Reading the interface of a minibinder designed against an Actinomycetes aldolase

The target is a bifunctional 4-hydroxy-2-oxoglutarate aldolase/2-dehydro-3-deoxy-phosphogluconate aldolase, or possibly one domain of it: MRPAELPYRTLVVVRGSDRDAALRTVLTLAEEGLTASEVSLTTTDALWVIEQARRELGPDADLGAGTVLTAADAARATDAGAGFLVTPGLVTDLPHGPGHPPVLMGALTPSEIMAATRRGALAVKLFPASLGGPAHLRALRAPFPDTAFIPVGGIDAATALAHLTAGAGGVWLGSPLGGNTPHNEEQEAPLR

The starting design is a 64-residue minibinder: MSEEEEEEEERAFREFIREIARDIKREAREKAENGDGDDDEVMVIVLPFPPEENELFEEFRRRQ

The predicted pose of the binder on its target:
């Protein structure tokens, strides 16, 4: 999976406590042509959501699992039908190469990028992209010209949608921290 | 919640997701047209759940 191959260059991350809403979201986005989706494993019954989505979307959809923390997570997500895996940082002992789903690993620094590459990462999730902005990405391209970078902004969904609705030129999301909680209660009004 | 209320909520939620999709597609096309020249950039959108506790979804419903 490469950024230029994603429909509309967009990866949608689905995360939440309502498995049926999560599945409906993945399927509705795919109907609209946004077929690259990542189901966070923190989603209630995430493996069920992945399995149902793969069944409905078929073998060619870009369906992945996010918040993969362990090799066991990776194995379960792959068995459920995930075609790619996304980790918040470096995860050791993940299998890679032929027969294994590609992995997008979170990193920020050259040392982390080198470590992710040694572990077979297909691409580096540059997180948080807002910390250094585009200048940081441009600087990293010199020593890593062949590394696929996916900059991820750290803006929550409420902020992202508000910007898109107001006509902003684009937004970058993808914080595993409270800032990307689907309902935004953790950022503004915690759920509890 | 009655079965009717659940069906209405589901329809509202799907329309909310479709509106987000249209906004994303418009943004992607505008970015491509402006020649912001970054074939490696990916827009990542995190969508919140559950819908009834989502301030963004509730704002969408109020606008309808």
């Amino acid at each position: 999976m490469r950024p230029a191959e994603l429909p509309y260059r967009t990866l949608v991350v689905v995360r939440g406590s309502d498995r049926d809403a999560a599945l409906r979201t993945v399927l509705t986005l795919a109907e609209e042509g946004l077929t690259a989706s990542e189901v966070s494993l923190t989603t209630t019954d995430a493996l069920w959501v992945i399995e149902q989505a793969r069944r409905e979307l078929g073998p060619d959809a870009d369906l992945g699992a996010g918040t993969v923390l362990t090799a066991a997570d990776a194995a379960r997500a792959t068995d459920a039908g995930a075609g790619f895996l996304v980790t918040p940082g470096l995860v050791t002992d993940l299998p890679h190469g032929p027969g294994h789903p590609p992995v997008l690993m979170g990193a920020l620094t050259p040392s982390e990028i080198m470590a992710a590459t040694r572990r077979g990462a297909l691409a580096v999730k540059l997180f948080p992209a807002s910390l250094g902005g585009p200048a940081h990405l441009r600087a990293l391209r010199a020593p890593f010209p062949d590394t696929a970078f996916i900059p991820v902004g750290g803006i929550d969904a409420a902020t992202a949608l508000a910007h898109l609705t107001a006509g902003a030129g684009g937004v970058w999301l993808g914080s595993p921290l409270g800032g990307n909680t689907p309902h935004n209660e953790e950022q503004e009004a915690p759920l509890r | 919640m009655s079965e009717e209320e659940e069906e209405e909520e589901e329809r509202a939620f799907r329309e909310f997701i479709r509106e987000i999709a249209r906004d994303i597609k418009r943004e992607a096309r505008e970015k491509a047209e402006n020649g912001d020249g970054d074939d490696d950039e990916v827009m990542v959108i995190v969508l919140p759940f559950p819908p009834e506790e989502n301030e963004l979804f509730e704002e969408f419903r109020r606008r309808q």

The binder's first helix lies along the target helix carrying A21, R24, T25, T28 and E32. An acidic binder loop forms salt bridges to target R9 and R141, then leads into a strand that pairs with the target backbone at R9, L11 and V13. Another loop passes target D18, and the second helix reaches target L161. All structures and outcomes here are computed rather than measured, with each change judged by how a prediction rates the interface.

1. Replacing A21N and I45H together in the starting design is predicted to be severely damaging. Binder A21 originally rests against target E32, while I45 makes backbone hydrogen bonds with target L11 and V13. The variant cannot be placed reliably, so there are no new contacts to read. Larger or more polar side chains may disrupt a close fit, but either replacement could be responsible.

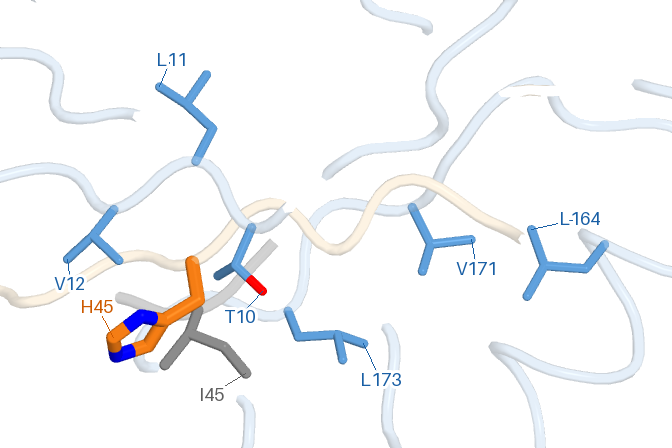
I45H among target T10, L11, V12 and L173, with the old side chain gray, the new one orange and target residues blue. The close-ups each come from a single predicted structure, whose polar contacts are dashed; the text goes by what most predictions agree on, which may be fewer bonds.

2. E55Q is predicted to be tolerated, with no real gain. Neither glutamate nor glutamine at this second-helix position keeps a steady contact with the target, which may be why removing the charge matters little. The starting design remains the running best.

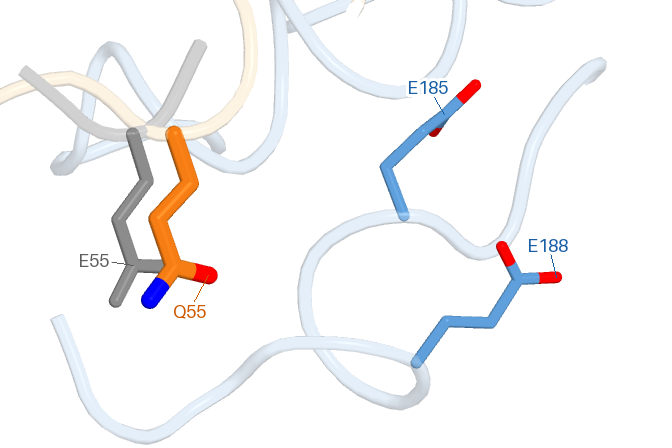
E55Q with target E185 and E188.

3. F13H is expected to enhance affinity and becomes the running best. On the first helix, phenylalanine leans on target A21. As the binder repositions, histidine keeps that contact and also touches and hydrogen bonds to target R24. The likely advantage is a ring that still fills space but has a nitrogen able to accept a hydrogen bond from arginine.

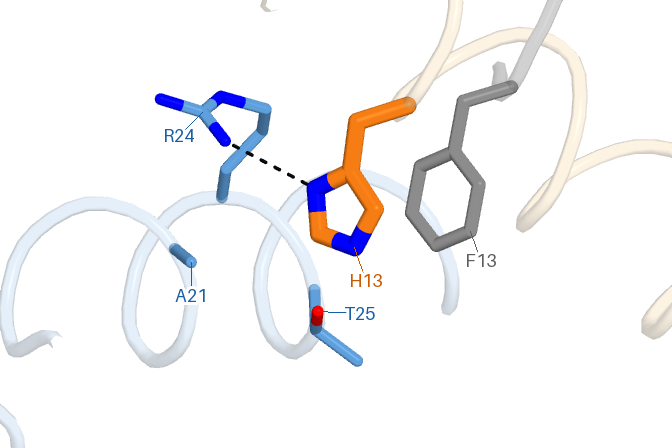
F13H beside target A21, R24 and T25.

4. A28F with F49T gives a better predicted binder, and both are carried forward. Late in the first helix, F28 extends alanine's contact with target Y8 to include R9. In the loop after the strand, T49 gives up phenylalanine's packing against target V14, R15 and G16. It keeps the contacts with target A21 and A22 and the backbone bonds to R15 and S17, and adds a hydrogen bond to the D18 backbone. Both the larger helix surface and the new loop hydroxyl could help, and this trial cannot separate them.

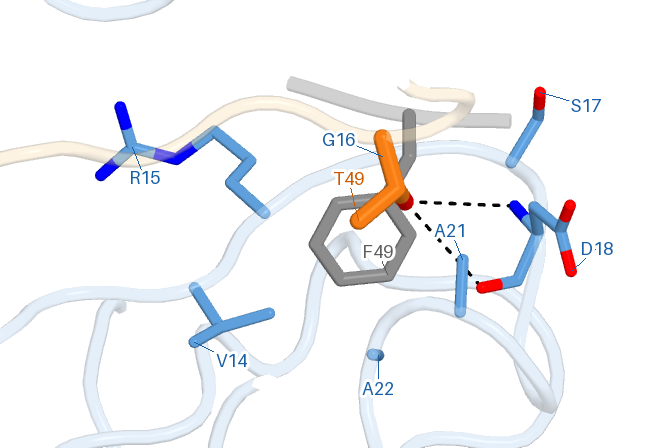
F49T with target residues V14 through D18, A21 and A22.

5. E27Q leaves predicted affinity about the same and is not kept. The first-helix glutamate only grazes target P176, whereas glutamine hydrogen bonds to the backbone of target V171. Binder K25 meanwhile loses its packing against target E32, which may offset the new bond.

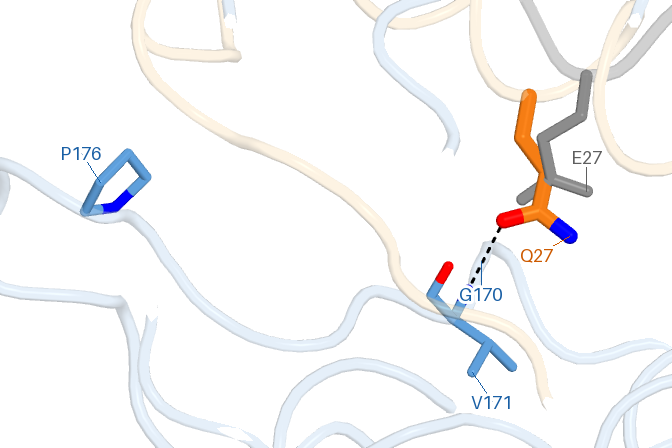
E27Q near target G170, V171 and P176.

6. K25L, F28Q and P51G together are predicted to destabilize the complex greatly. In the running best, K25 touches target Y8 and holds target E32 through a salt bridge and a hydrogen bond to its backbone. F28 covers target Y8 and R9, and P51 brushes target D18 and A21. No dependable binding arrangement emerges for the variant. Losing the charge, removing the aromatic ring and loosening the loop are all plausible causes.

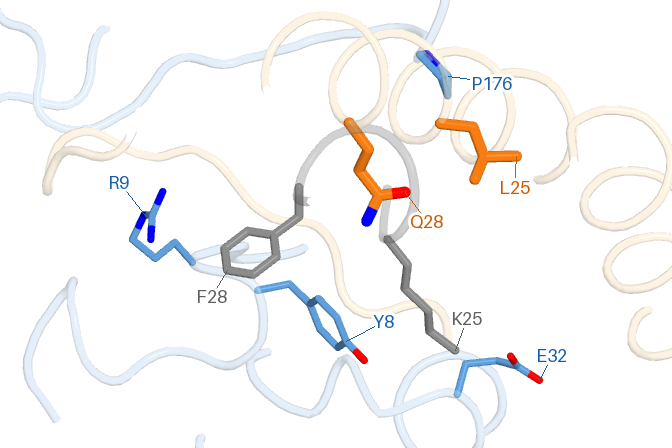
K25L and F28Q, laid onto the earlier design's pose, with target Y8, R9, E32 and P176.

7. With H13F, P48E and T49F, the design is expected to be a much weaker binder. Restoring the phenylalanines removes hydrogen bonds from H13 to target R24 and T25, and from T49 to the target D18 backbone. There are gains too: E48, at the end of the strand, turns proline's faint contact with target R15 into a salt bridge, and F49 reaches target V14 and T25. These do not rescue the variant. Trial 3 suggests that losing histidine explains part of the drop.

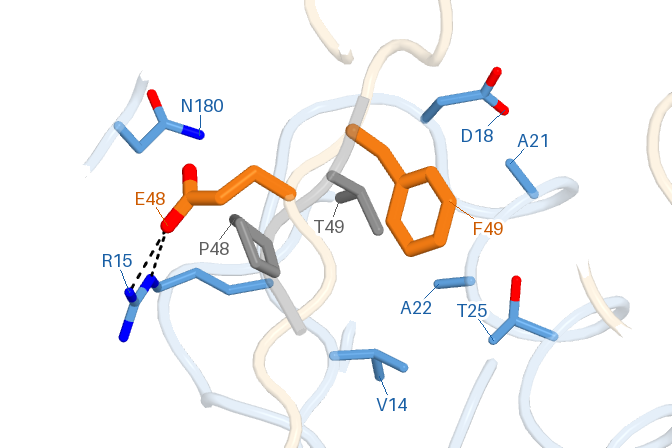
T49F and P48E with target V14, R15, D18, A21, A22 and T25.

8. E41V plus I45E is predicted to be damaging. Just before the strand, position 41 exchanges a backbone hydrogen bond with target R9 for nonpolar contacts with target P3, L6 and I150. E45 touches target V13 and forms a salt bridge to R15, but lacks isoleucine's backbone pairing with target L11 and V13. Pairing with target R9 also moves from binder M43 to V42, suggesting that the strand slips into a less favorable alignment.

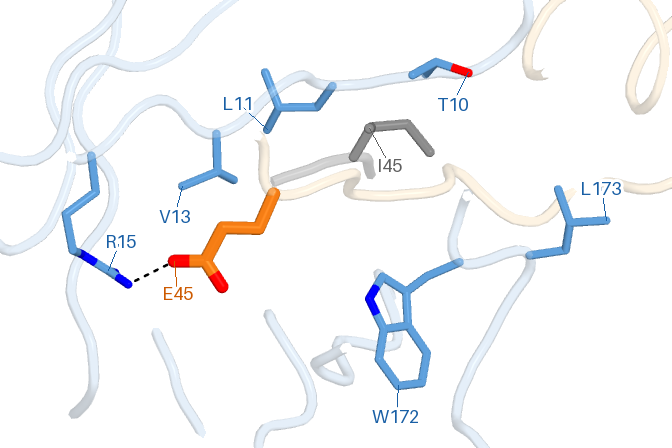
I45E alongside target T10, L11, V13 and R15.

9. E19L makes little difference to predicted binding and is dropped. The binder moves, but neither side chain at this first-helix position steadily engages the target, so the added hydrophobic surface apparently has nothing to cover.

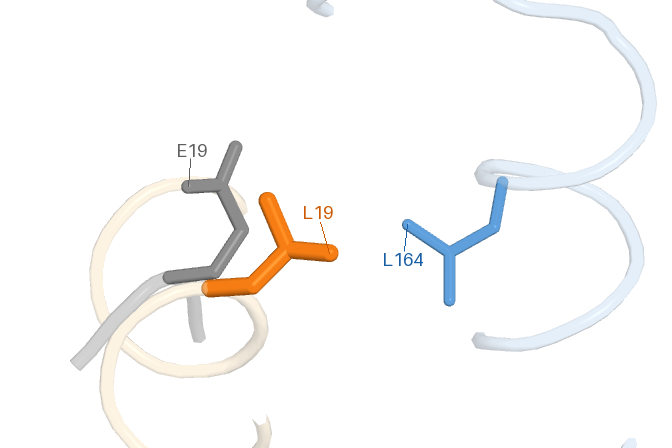
E19L with target L164.

10. E10R combined with H13F is expected to reduce affinity. Both first-helix positions face target R24 in the running best. Arginine at 10 loses glutamate's salt bridge and finds no steady partner, while phenylalanine at 13 loses histidine's hydrogen bonds and only skims target A21 and T25. This fits a preference for acids and hydrogen bond acceptors around target R24, although the cost of E10R alone is unknown.

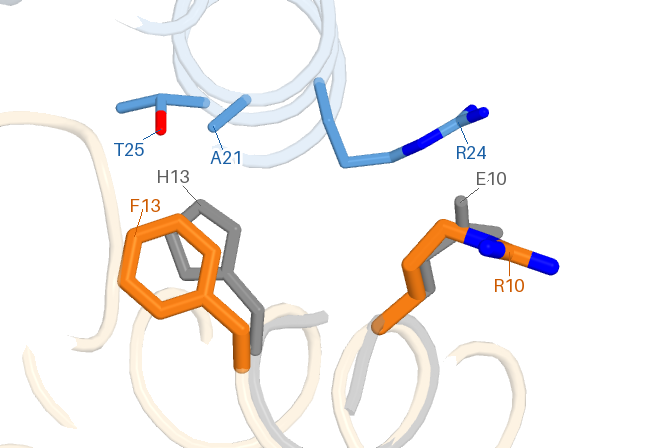
H13F and E10R with target A21, R24 and T25.

11. E27L is predicted to be tolerated, and the running best is unchanged. Leucine trades a glancing contact with target P176 for packing against target L164 and V171. Glutamate, glutamine and leucine thus fare alike here despite different contacts, which suggests a permissive position.

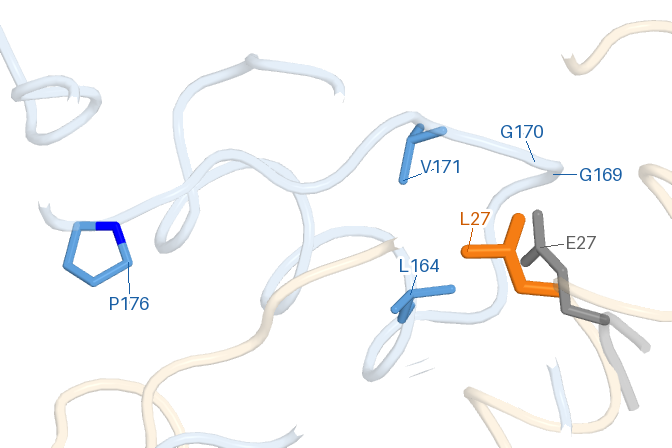
E27L among target L164, G169, G170, V171 and P176.

12. M43E with T49F yields a poorer predicted binder. Strand position 43 retains its backbone bonds to target L11 and R9. F49 again gains target V14 and T25 but loses the hydrogen bond to D18, and binder L47 loses contact with target T25. That is consistent with threonine suiting this loop better, but placing a charge on the paired strand could also explain the result.

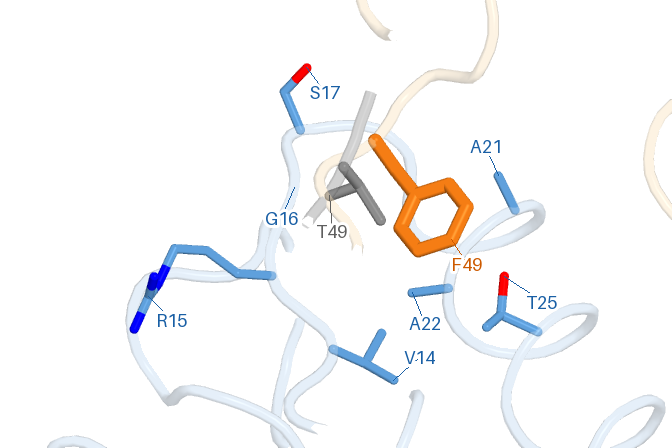
T49F with target residues V14 through S17, A21, A22 and T25.

13. E53W is expected to bind about as well as the running best and is not adopted. Neither residue at this loop position has a lasting target contact. Some contacts elsewhere come and go as the binder resettles, but the large ring itself appears to add no interface.

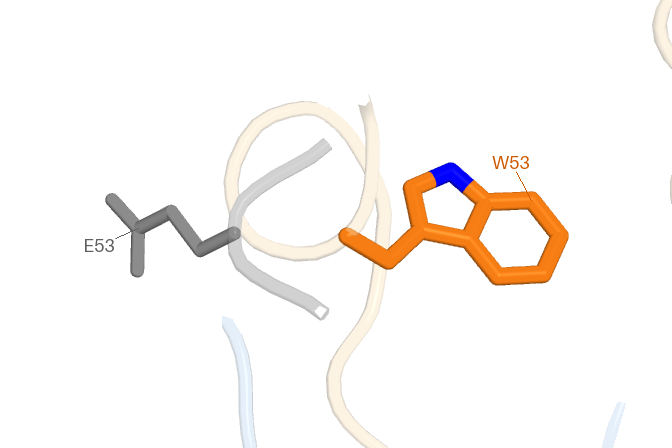
E53W, with no target residue close enough to draw.

14. R18K, D23I and L56A together are predicted to stabilize the complex, and all three enter the running best. K18 keeps arginine's contact with target E32 and adds T28. Positions 23 and 56, on the first and second helices, have no steady partners just before the change. Now I23 lies against target A160 and L164, and A56 nestles among target A157, A158 and L161. Replacing an acid with a hydrophobe and trimming a leucine may let both helices settle onto this nonpolar patch, though no single replacement can take the credit.

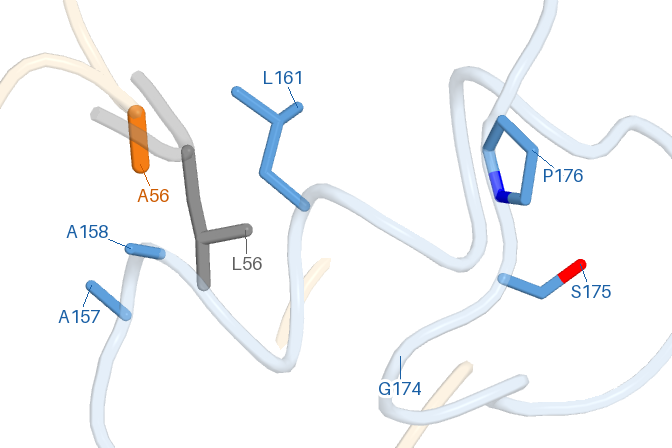
L56A with target residues including A157, A158 and L161.

15. E19L, E41V and T49D produce a poorer predicted binder. E19 now contacts target L164, whereas leucine only brushes target L161. Position 41 stays marginal, near target R9. D49 hydrogen bonds to target S17 and D18, but loses threonine's contacts with target A21 and A22 and its backbone bond to R15. An acid beside target D18 may be unfavorable. However, binder I45 also loses packing against target V12 and I155, so the cause is unresolved.

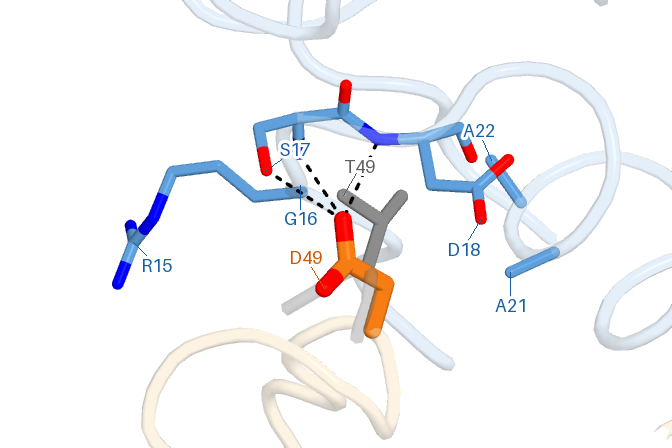
T49D with target residues R15 through D18, A21 and A22.

16. E41V alone is predicted to be damaging and is rejected. Glutamate only lightly touches target R9 and P151, while valine meets target L164 in an altered binding arrangement. Binder E19 and I23 both lose that leucine, and I45 loses target V12. Valine lands differently in each of the three variants containing it, and all fare worse, so glutamate may help position the strand in a way its own sparse contacts do not explain. E41V could therefore contribute to the losses in trials 8 and 15.

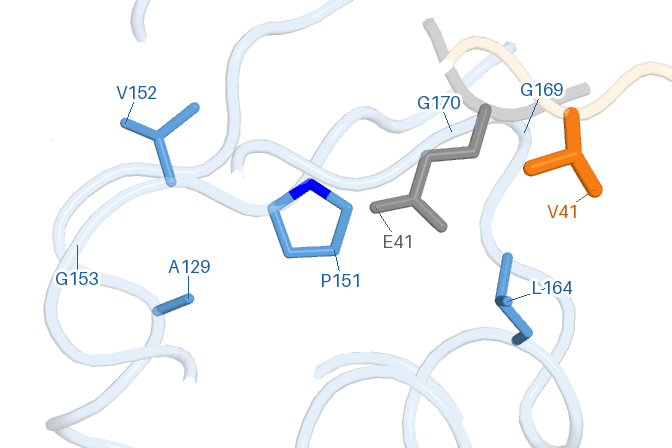
E41V with target P151, V152, G153 and L164.

17. E15L with V46L is predicted to be tolerated without improvement, so neither is kept. First-helix position 15 has no steady target contact either way. On the strand, leucine replaces several faint contacts with firmer packing against target V13, while neighboring L47 loses target A157. The gains and losses may simply balance.

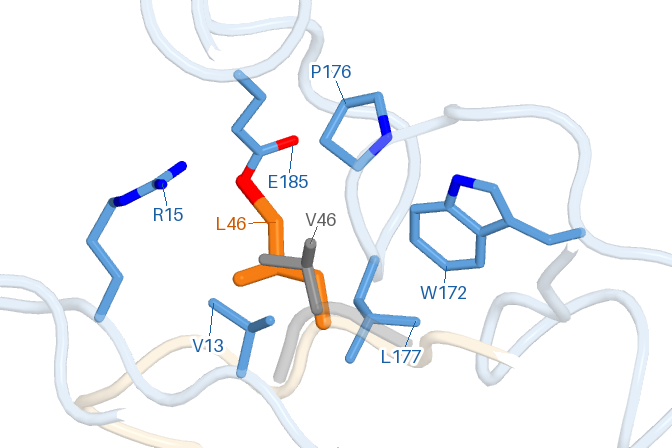
V46L near target V13, R15, W172 and P176.

The overall best is the design from trial 14, which carries F13H, R18K, D23I, A28F, F49T and L56A and is expected to be a much stronger binder than the start: MSEEEEEEEERAHREFIKEIARIIKREFREKAENGDGDDDEVMVIVLPTPPEENEAFEEFRRRQ

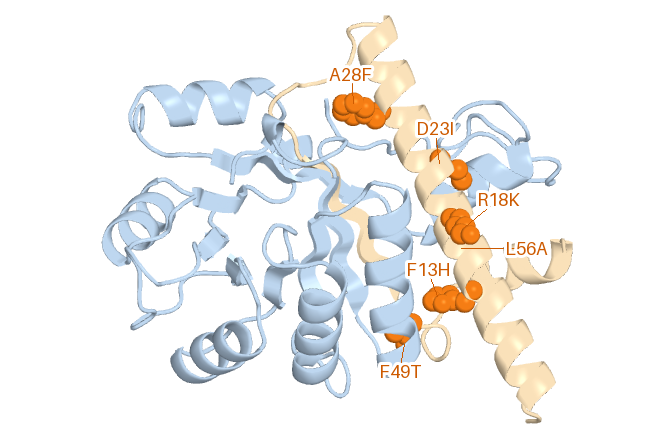
The whole final complex, with the target pale blue, the binder pale orange and side chains that differ from the start as orange spheres.

Along the binder's first helix, the predictions favor polar partners for the target's charges: E10 and H13 at target R24, and K25 at target E32. Histidine over phenylalanine at 13 is the one gain shown by a single replacement. Nonpolar side chains supply much of the remaining contact, with I17 against target T25, T28 and L29, I24 against target T10 and L34, and F28 against target Y8 and R9.

The predictions also favor a hydrophobic strand from V42 to L47 with its backbone pairing intact, preceded by glutamate at 41. The best design places a small, neutral hydrogen bond donor, T49, beside the target's G16 to D18 loop, and covers the target's A157 to L164 patch with I23 and a small A56. The evidence for those three residues and F28 comes only from combined replacements.

The changes to avoid are phenylalanine at 13 and valine at 41. With less certainty, avoid charged or polar residues at 43 and 45, a bulky or acidic residue at 49, and removing the salt bridges at 10 and 25. The replacements tried at 15, 19, 27, 46, 53 and 55 bring no predicted benefit, even where they create a new contact.